# Reading a Binding Site on Fumarate Hydratase: A Minibinder Study Guide

How can one small protein satisfy a surface that is greasy in some places and charged in others? On this target, Leu64, Phe65, Ala68, Ile69 and Met75 offer oily contacts, while Glu71 and Asp86 carry negative charge and Arg123 carries positive charge. Exposed backbone groups add a need for hydrogen bonds.

The target is a bacterial fumarate hydratase, the enzyme that interconverts fumarate and malate. Every structure and every binding change described here is computed by a model that judges predicted interfaces; nothing was measured.

Target sequence: MTPPSLPFSHRSRLRNCRIPSRTNTMTELLTELIRRTTSTLPDDIEQALRTAASQETPGSQAALFLHAILENIAMARAQSIPLCQDTGTLTFFWKVPRKTDLQSLEDASKAAVTIATQKGWLRQNTIETLSGKSIPTNVCAGAPVNHFEQHAGDDLEVWLIQKGGGSENMSVQFSLPDSELGAGRDLAGVRTCLLHAAWKAQGFGCAPGILGVCIGADRGEGFLRAKQQLLRPLTDVNPEPELAALEARCLNEINQLNIGPMGMGGKTTLLGVKIGAAPRLPASYFVTIAYMCWVCRRRGLRLSKATPTWLG

The binder is a 69-residue minibinder. Its helix 1 supplies most of the contacts, and helix 3 adds a second patch around the target's Gln61 and Leu64. Each mutant is compared with the template, meaning the best design so far.

Starting template: MTPEEEFKRMVIMFLQNLNSFFQDGEYSKEELERELKKIQKLAKKVPGDDSEFQELLEVASDAFDKFFR

Modelled complex:
Amino acid sequence: MTPPSLPFSHRSRLRNCRIPSRTNTMTELLTELIRRTTSTLPDDIEQALRTAASQETPGSQAALFLHAILENIAMARAQSIPLCQDTGTLTFFWKVPRKTDLQSLEDASKAAVTIATQKGWLRQNTIETLSGKSIPTNVCAGAPVNHFEQHAGDDLEVWLIQKGGGSENMSVQFSLPDSELGAGRDLAGVRTCLLHAAWKAQGFGCAPGILGVCIGADRGEGFLRAKQQLLRPLTDVNPEPELAALEARCLNEINQLNIGPMGMGGKTTLLGVKIGAAPRLPASYFVTIAYMCWVCRRRGLRLSKATPTWLG
Amino acid sequence: MTPEEEFKRMVIMFLQNLNSFFQDGEYSKEELERELKKIQKLAKKVPGDDSEFQELLEVASDAFDKFFR
């Protein structure tokens, strides 16, 4: 018996802490991040669902469904099984120190996705576009998706979002002014876009959902920034007062549409509205909406001198 | 997983499948009909006569009918 460190005297329980005898590899950390993200909902989302369930008329289909998904959330967490058949596109958003080896992080993310697929935490859910063939590992060029930002600090931080096709298909981008909607280039026009998008989606995005929104940018950056808004806690307050007011107003007005969970009617169509703004060309005014379902799978990890802290 | 938990999970997953995969053209109506029939059969095996299970089965059936009507 010649371990590289002292032998364990205590059996590791698979809890939210490291085994003291060694440092976890990046692959191991990302594998655990995927397990947490796939099988557990963030506390803010789960609490919003409990609140929604308590507000529905007792005995209604909406109430019964919300209670059923809360039971499923608890069971999925207990058994480390996916919350949804569609385990989605995995997108990693990294903030990295200077001189970070980005290729090693990308390689670790591919290894972690391979392992998570083998363990059944990810369904085989990646199609090669030109051939139409399934990719057994969920890994190829472009899968998983990695976005890197450098920062001046020493900590490494990564956020994972897993977004499925149903919610992706309900995401939309508007160019303002929009004469058919009567939407001008102002926050009133933005509101009109959000109400229209929620109404058009009905329950097909797997309501109750969350809207991540970007005002401005260009078309591609707009979708990326809209998706990043989904990383915000439901309980935060937008630091821009005009956007905070718009978030609250749109959430309230959309929930008066009576679309309800999965479109079955009810008081809760959305759990949150999260809006950012970005610089734009004078000639362009985009409103980009990333629709996210109630299975809002987003979690993070921060490394401080090799010590992990789980976020989300 | 108890039979009750399995039934509820199958209903939830069926509704998710209707929204996620059918919109992408990955499932046929026939495949979704087979899934609904499996849910119907499982409902008969769930112990008790809880009206909650009948309401959830109706939710799944209604969603299928509305999607394909």

## 1. Ile12→Val/Gln16→Met

Determine whether the Ile12→Val/Gln16→Met mutant retains, exceeds, or falls short of the template's binding.

Prediction: Falls short of it, so the template stays as it was. Both positions lie on helix 1. Ile12 rests against the target's Ala68, Ile69, Asn72 and Trp294; Val12 keeps all but Asn72. Gln16 meets Cys84, and Met16 adds Cys206, Trp294 and Val295. Elsewhere, the binder's Ser20 loses its hydrogen bond to Asp86. That lost polar contact may outweigh the added greasy ones, though the pair cannot be separated.

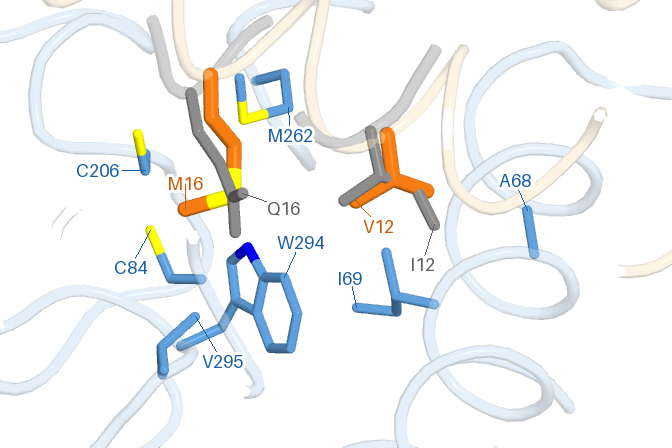
Ile12→Val and Gln16→Met, with the old side chains in gray, the new ones in orange and target residues, including Ala68, Cys84 and Trp294, in blue. In every panel, a dashed line is a polar contact in that particular model; the description keeps to bonds found in a majority of the models.

## 2. Asn19→Ile/Glu55→Leu

Does Asn19→Ile/Glu55→Leu confer improved recognition of the target?

Prediction: No, recognition worsens greatly, and the template is kept. In the template, Asn19 on helix 1 hydrogen-bonds to the backbone of the target's Gly203 and touches Phe204 and Cys206. Glu55 on helix 3 hydrogen-bonds to Gln61 and lies against Leu64. The mutant has no reliably modelled complex, so its new contacts cannot be read. One plausible factor is that isoleucine's side chain cannot form hydrogen bonds, but either mutation could be responsible.

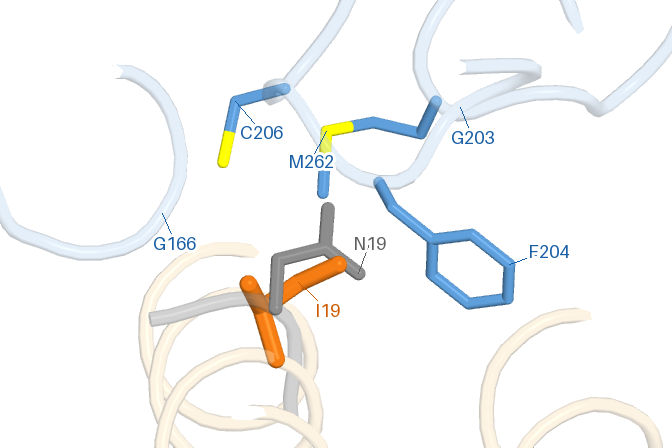
Asn19→Ile near target residues Gly203, Phe204 and Cys206.

## 3. Lys8→Ser/Glu55→Met

Does Lys8→Ser/Glu55→Met leave binding intact?

Prediction: No, it impairs binding severely, and the template remains. Lys8, on helix 1, forms a salt bridge with the target's Glu71 and touches Ala68; Ser8 has no lasting contact. On helix 3, Met55 still meets Gln61 and Leu64 but gives up the hydrogen bond to Gln61. The likeliest reason is that uncharged serine leaves Glu71 without its positive partner, although Met55 may contribute.

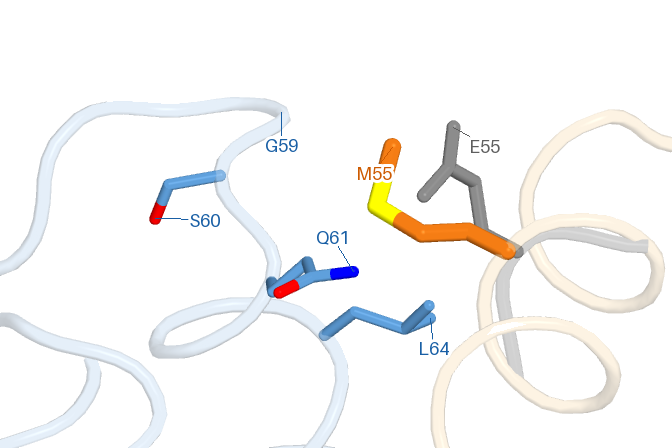
Glu55→Met beside target residues Gln61 and Leu64.

## 4. Phe22→Gly/Asp24→Gly

Determine whether the Phe22→Gly/Asp24→Gly mutant retains, exceeds, or falls short of the template's binding.

Prediction: Exceeds it, and this mutant becomes the new template. Both residues sit late in helix 1, and neither has a lasting target contact before or after the change. The contacts therefore do not explain the gain, and nothing here shows which glycine matters.

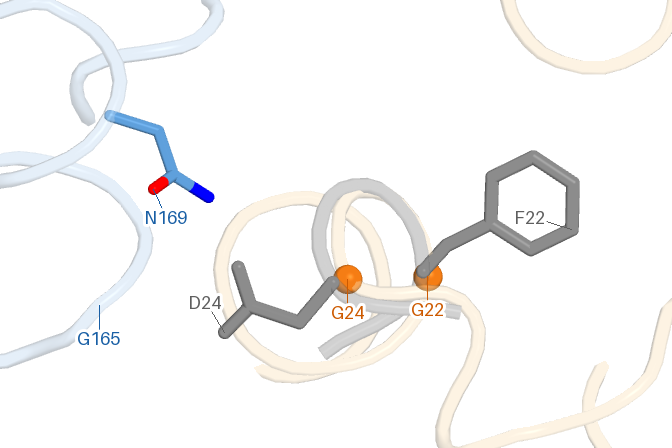
Phe22→Gly and Asp24→Gly, with target residues Gly165 and Asn169.

## 5. Arg9→Trp/Glu55→Gln

Does Arg9→Trp/Glu55→Gln confer improved recognition of the target?

Prediction: No; recognition is essentially unaffected, and the template is kept. Arg9, on helix 1, hydrogen-bonds to the target's Asn72 and to the backbone of Pro82, and also touches Met75 and Ile81. Trp9 loses those hydrogen bonds but lies against Asn72, Met75, Ala76 and Ile81. On helix 3, Gln55 keeps Leu64 and loses its contacts with Gln61. Trp9's broad aromatic surface may offset the lost polar contacts.

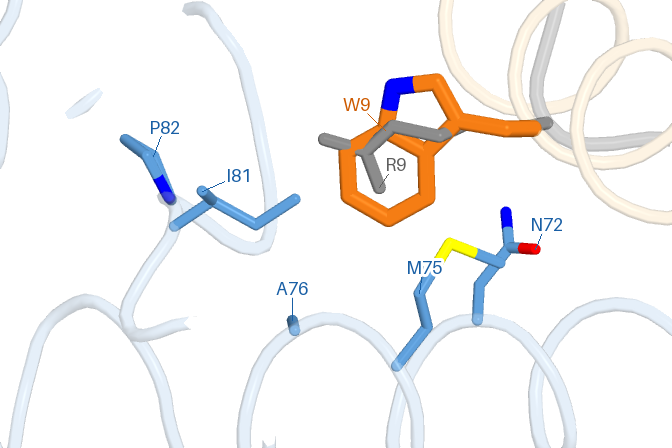
Arg9→Trp among target residues Asn72, Met75, Ala76 and Ile81.

## 6. Glu5→Gln/Ile12→Val

Does Glu5→Gln/Ile12→Val leave binding intact?

Prediction: Yes, and it improves it; this mutant is the new template. Both positions are on helix 1. Glu5 has no lasting contact, while Gln5 lightly touches the target's Glu71. Val12 keeps Ile12's contacts with Ala68, Ile69, Asn72 and Trp294 and adds Phe65. Arg9 loses its hydrogen bonds to Asn72 and Pro82 but still touches Asn72. Neutral Gln5 may help by removing a negative charge near Glu71, yet the two mutations are not tested apart.

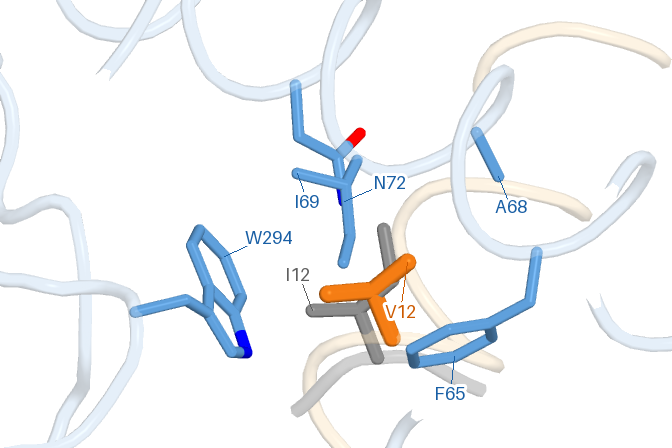
Ile12→Val with target residues Phe65, Ala68, Ile69, Asn72 and Trp294.

## 7. Tyr27→Leu/Glu55→Lys

Determine whether the Tyr27→Leu/Glu55→Lys mutant retains, exceeds, or falls short of the template's binding.

Prediction: Retains it, with no meaningful change, so the template stands. Tyr27, in the loop after helix 1, only grazes the target's Arg123, and Leu27 loses even that. On helix 3, Lys55 keeps Leu64 and exchanges the hydrogen bond to Gln61 for one to the backbone of Gly59. That exchange of one polar contact for another may explain the near-even result.

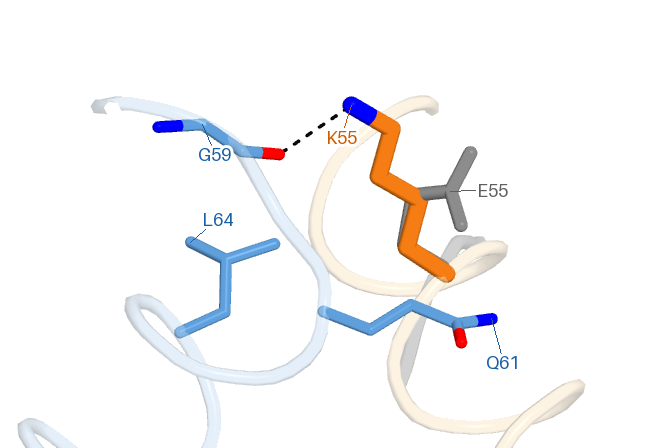
Glu55→Lys near target residues Gly59, Gln61 and Leu64.

## 8. Met13→Gln/Gln16→Val

Does Met13→Gln/Gln16→Val confer improved recognition of the target?

Prediction: No, recognition worsens, and the template is unchanged. Both are helix 1 positions. Gln13 still meets the target's Gln85, as Met13 did. Gln16 hydrogen-bonds to the backbone of Leu83 and touches Cys84; Val16 loses both and meets Cys206 instead. Ser20 also loses Asp86. Valine's nonpolar side chain cannot replace the hydrogen bond, a probable part of the loss.

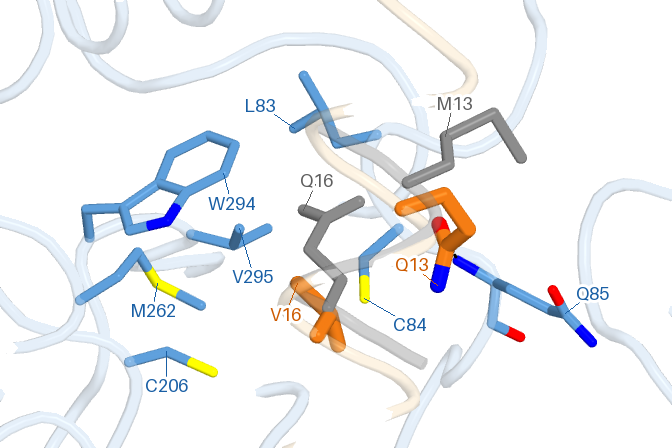
Met13→Gln and Gln16→Val, with target residues including Leu83, Cys84, Gln85 and Cys206.

## 9. Met13→Glu/Leu15→Gln

Does Met13→Glu/Leu15→Gln leave binding intact?

Prediction: No, it impairs binding severely, and the template is kept. On helix 1, Met13 rests on the target's Gln85, which Glu13 only grazes. Gln15 still touches Phe65 and Met262, as Leu15 did. Ser20 loses Asp86, and Phe21 loses Gln85. Polar Gln15 probably suits greasy Phe65 and Met262 less well than leucine does, but Glu13 may share the blame.

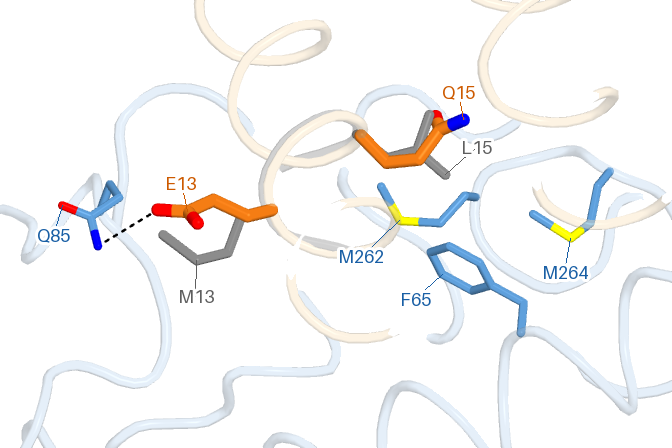
Met13→Glu and Leu15→Gln near target residues Phe65, Gln85 and Met262.

## 10. Met1→Gln/Glu58→Asp

Determine whether the Met1→Gln/Glu58→Asp mutant retains, exceeds, or falls short of the template's binding.

Prediction: Retains it, and the template stays in place. Met1, in the opening loop, touches the target's Met75, and Gln1 does too. On helix 3, Glu58 and Asp58 each make only slight contact with Gln61. Aspartate keeps the negative charge, so little changes there, in line with the result.

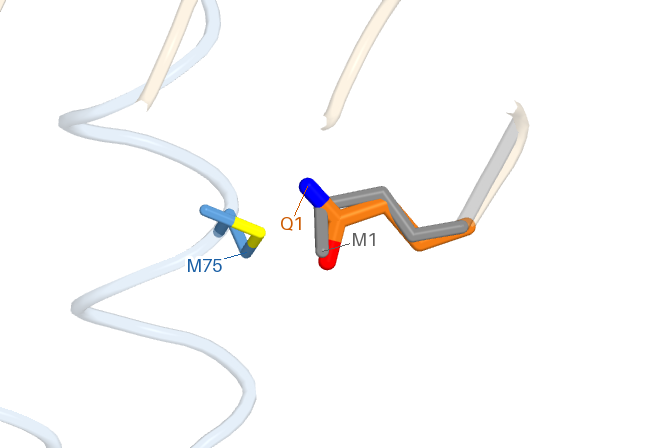
Met1→Gln beside target residue Met75.

## 11. Gln5→Tyr/Glu52→Ala

Does Gln5→Tyr/Glu52→Ala confer improved recognition of the target?

Prediction: No, recognition worsens, and the template is kept. On helix 1, Tyr5 makes fuller contact with the target's Glu71 than Gln5 does and adds Met75. On helix 3, Ala52 still touches Leu64, as Glu52 did. Arg9 even gains a hydrogen bond to Asn72. The listed contacts do not explain the loss.

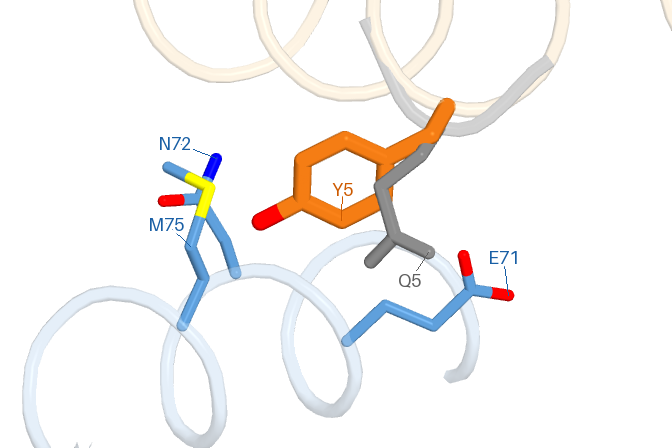
Gln5→Tyr near target residues Glu71, Asn72 and Met75.

## 12. Arg9→Pro/Glu52→Arg

Does Arg9→Pro/Glu52→Arg leave binding intact?

Prediction: No, it impairs binding severely, so the template remains. Arg9, on helix 1, touches the target's Asn72 and Met75, and Glu52, on helix 3, touches Leu64. The model gives no trustworthy arrangement for the mutant, leaving the new contacts unknown. Proline commonly disrupts helices, which is a likely cause, though Arg52 is not cleared.

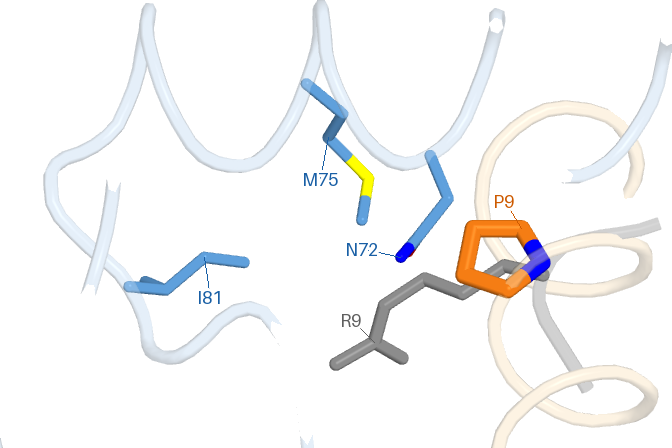
Arg9→Pro with target residues Asn72, Met75 and Ile81.

## 13. Gln23→Glu/Glu26→Met

Determine whether the Gln23→Glu/Glu26→Met mutant retains, exceeds, or falls short of the template's binding.

Prediction: Falls short of it, and the template is unchanged. Gln23, near the end of helix 1, hydrogen-bonds to the backbone of the target's Phe204; Glu23 has no lasting contact. Glu26, in the following loop, forms a salt bridge with Arg123, which Met26 merely touches. Phe21 also loses Gln85, Asp86 and Arg123. Uncharged methionine cannot pair with Arg123, a probable contributor.

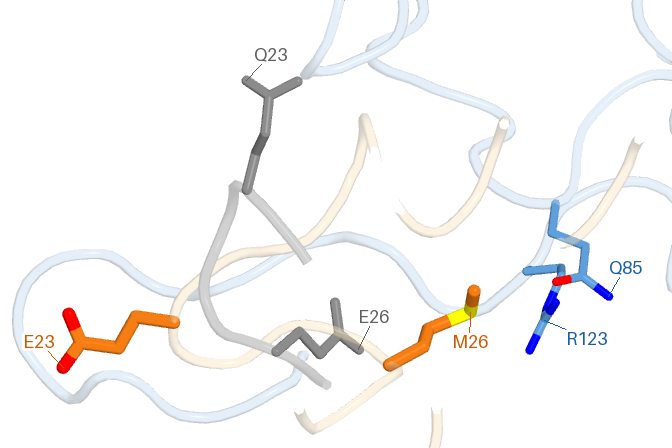
Gln23→Glu and Glu26→Met near target residues Gln85 and Arg123, with the old binder laid onto the new pose.

## 14. Glu26→Gly/Glu52→Gln

Does Glu26→Gly/Glu52→Gln confer improved recognition of the target?

Prediction: No, recognition worsens, and the template stays. In the loop, Gly26 loses the salt bridge with the target's Arg123. On helix 3, Gln52 still meets Leu64, as Glu52 did. Gln23 also loses its hydrogen bond to the backbone of Phe204. The missing charge at position 26 is the likeliest reason, but Gln52 is not excluded.

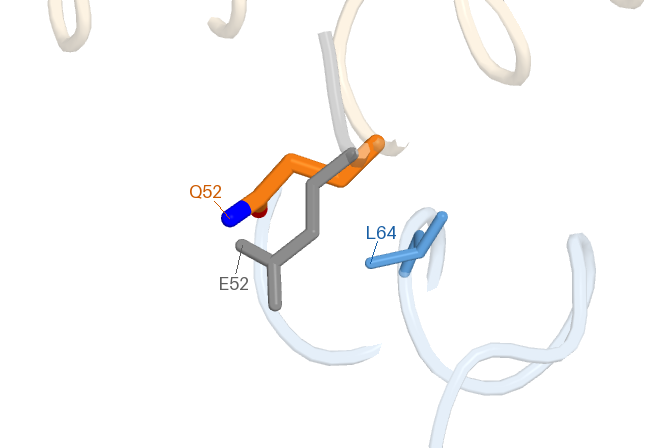
Glu52→Gln beside target residue Leu64.

## 15. Leu15→Met/Glu26→Trp

Does Leu15→Met/Glu26→Trp leave binding intact?

Prediction: No, it impairs binding, and the template is retained. On helix 1, Met15 keeps Leu15's contacts with the target's Phe65 and Met262. In the loop, Trp26 reaches Gln85, Asp86, Arg123 and Asn125 but loses the salt bridge with Arg123. Wider contact apparently does not make up for the lost charge pairing, although Met15 may also matter.

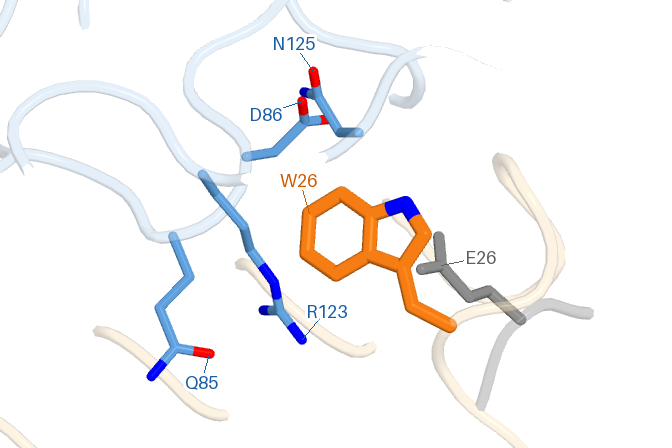
Glu26→Trp among target residues Gln85, Asp86, Arg123 and Asn125.

## The Final Design

The best design is the sixth mutant. It carries Phe22→Gly/Asp24→Gly and Glu5→Gln/Ile12→Val, and it is predicted to bind far better than the start.

Final sequence: MTPEQEFKRMVVMFLQNLNSFGQGGEYSKEELERELKKIQKLAKKVPGDDSEFQELLEVASDAFDKFFR

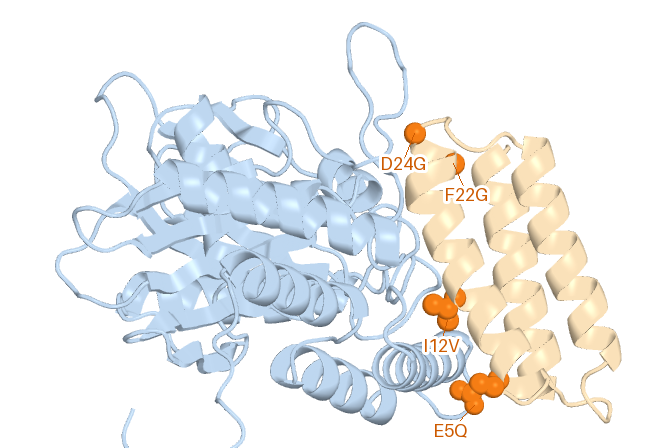
The whole final complex, with the target in pale blue, the binder in pale orange and the side chains that differ from the start as orange spheres.

## What This Target Wants from a Binder

The predictions favor a helix 1 that alternates greasy and polar contacts. Position 15 suits leucine against Phe65 and Met262: glutamine and methionine both appear in weaker mutants. Position 12 accepts valine near Ala68, Ile69 and Trp294, but its partner mutation matters, since valine appears in both a weaker and a stronger mutant.

The polar positions deserve protection. Lys8 suits negative Glu71, Asn19 and Gln23 reach backbone groups, and Gln16 does so at Leu83. Each replacement tried at these positions came in a weaker mutant. Glu26 suits positive Arg123: methionine, glycine and tryptophan all lose the salt bridge, and all three mutants fall short.

Some positions look more forgiving. Position 9 tolerates tryptophan, but proline there accompanies a collapse. Position 55 tolerates glutamine or lysine, while leucine and methionine appear only in much weaker mutants. Glu52 is best left alone for now, as its three replacements all sit in weaker mutants, for reasons the contacts leave unclear.

What the predictions advise against is trading a charge pair or hydrogen bond for extra greasy surface, and putting proline within helix 1. Because every mutant changes two residues, these lessons remain provisional until each mutation is tested alone.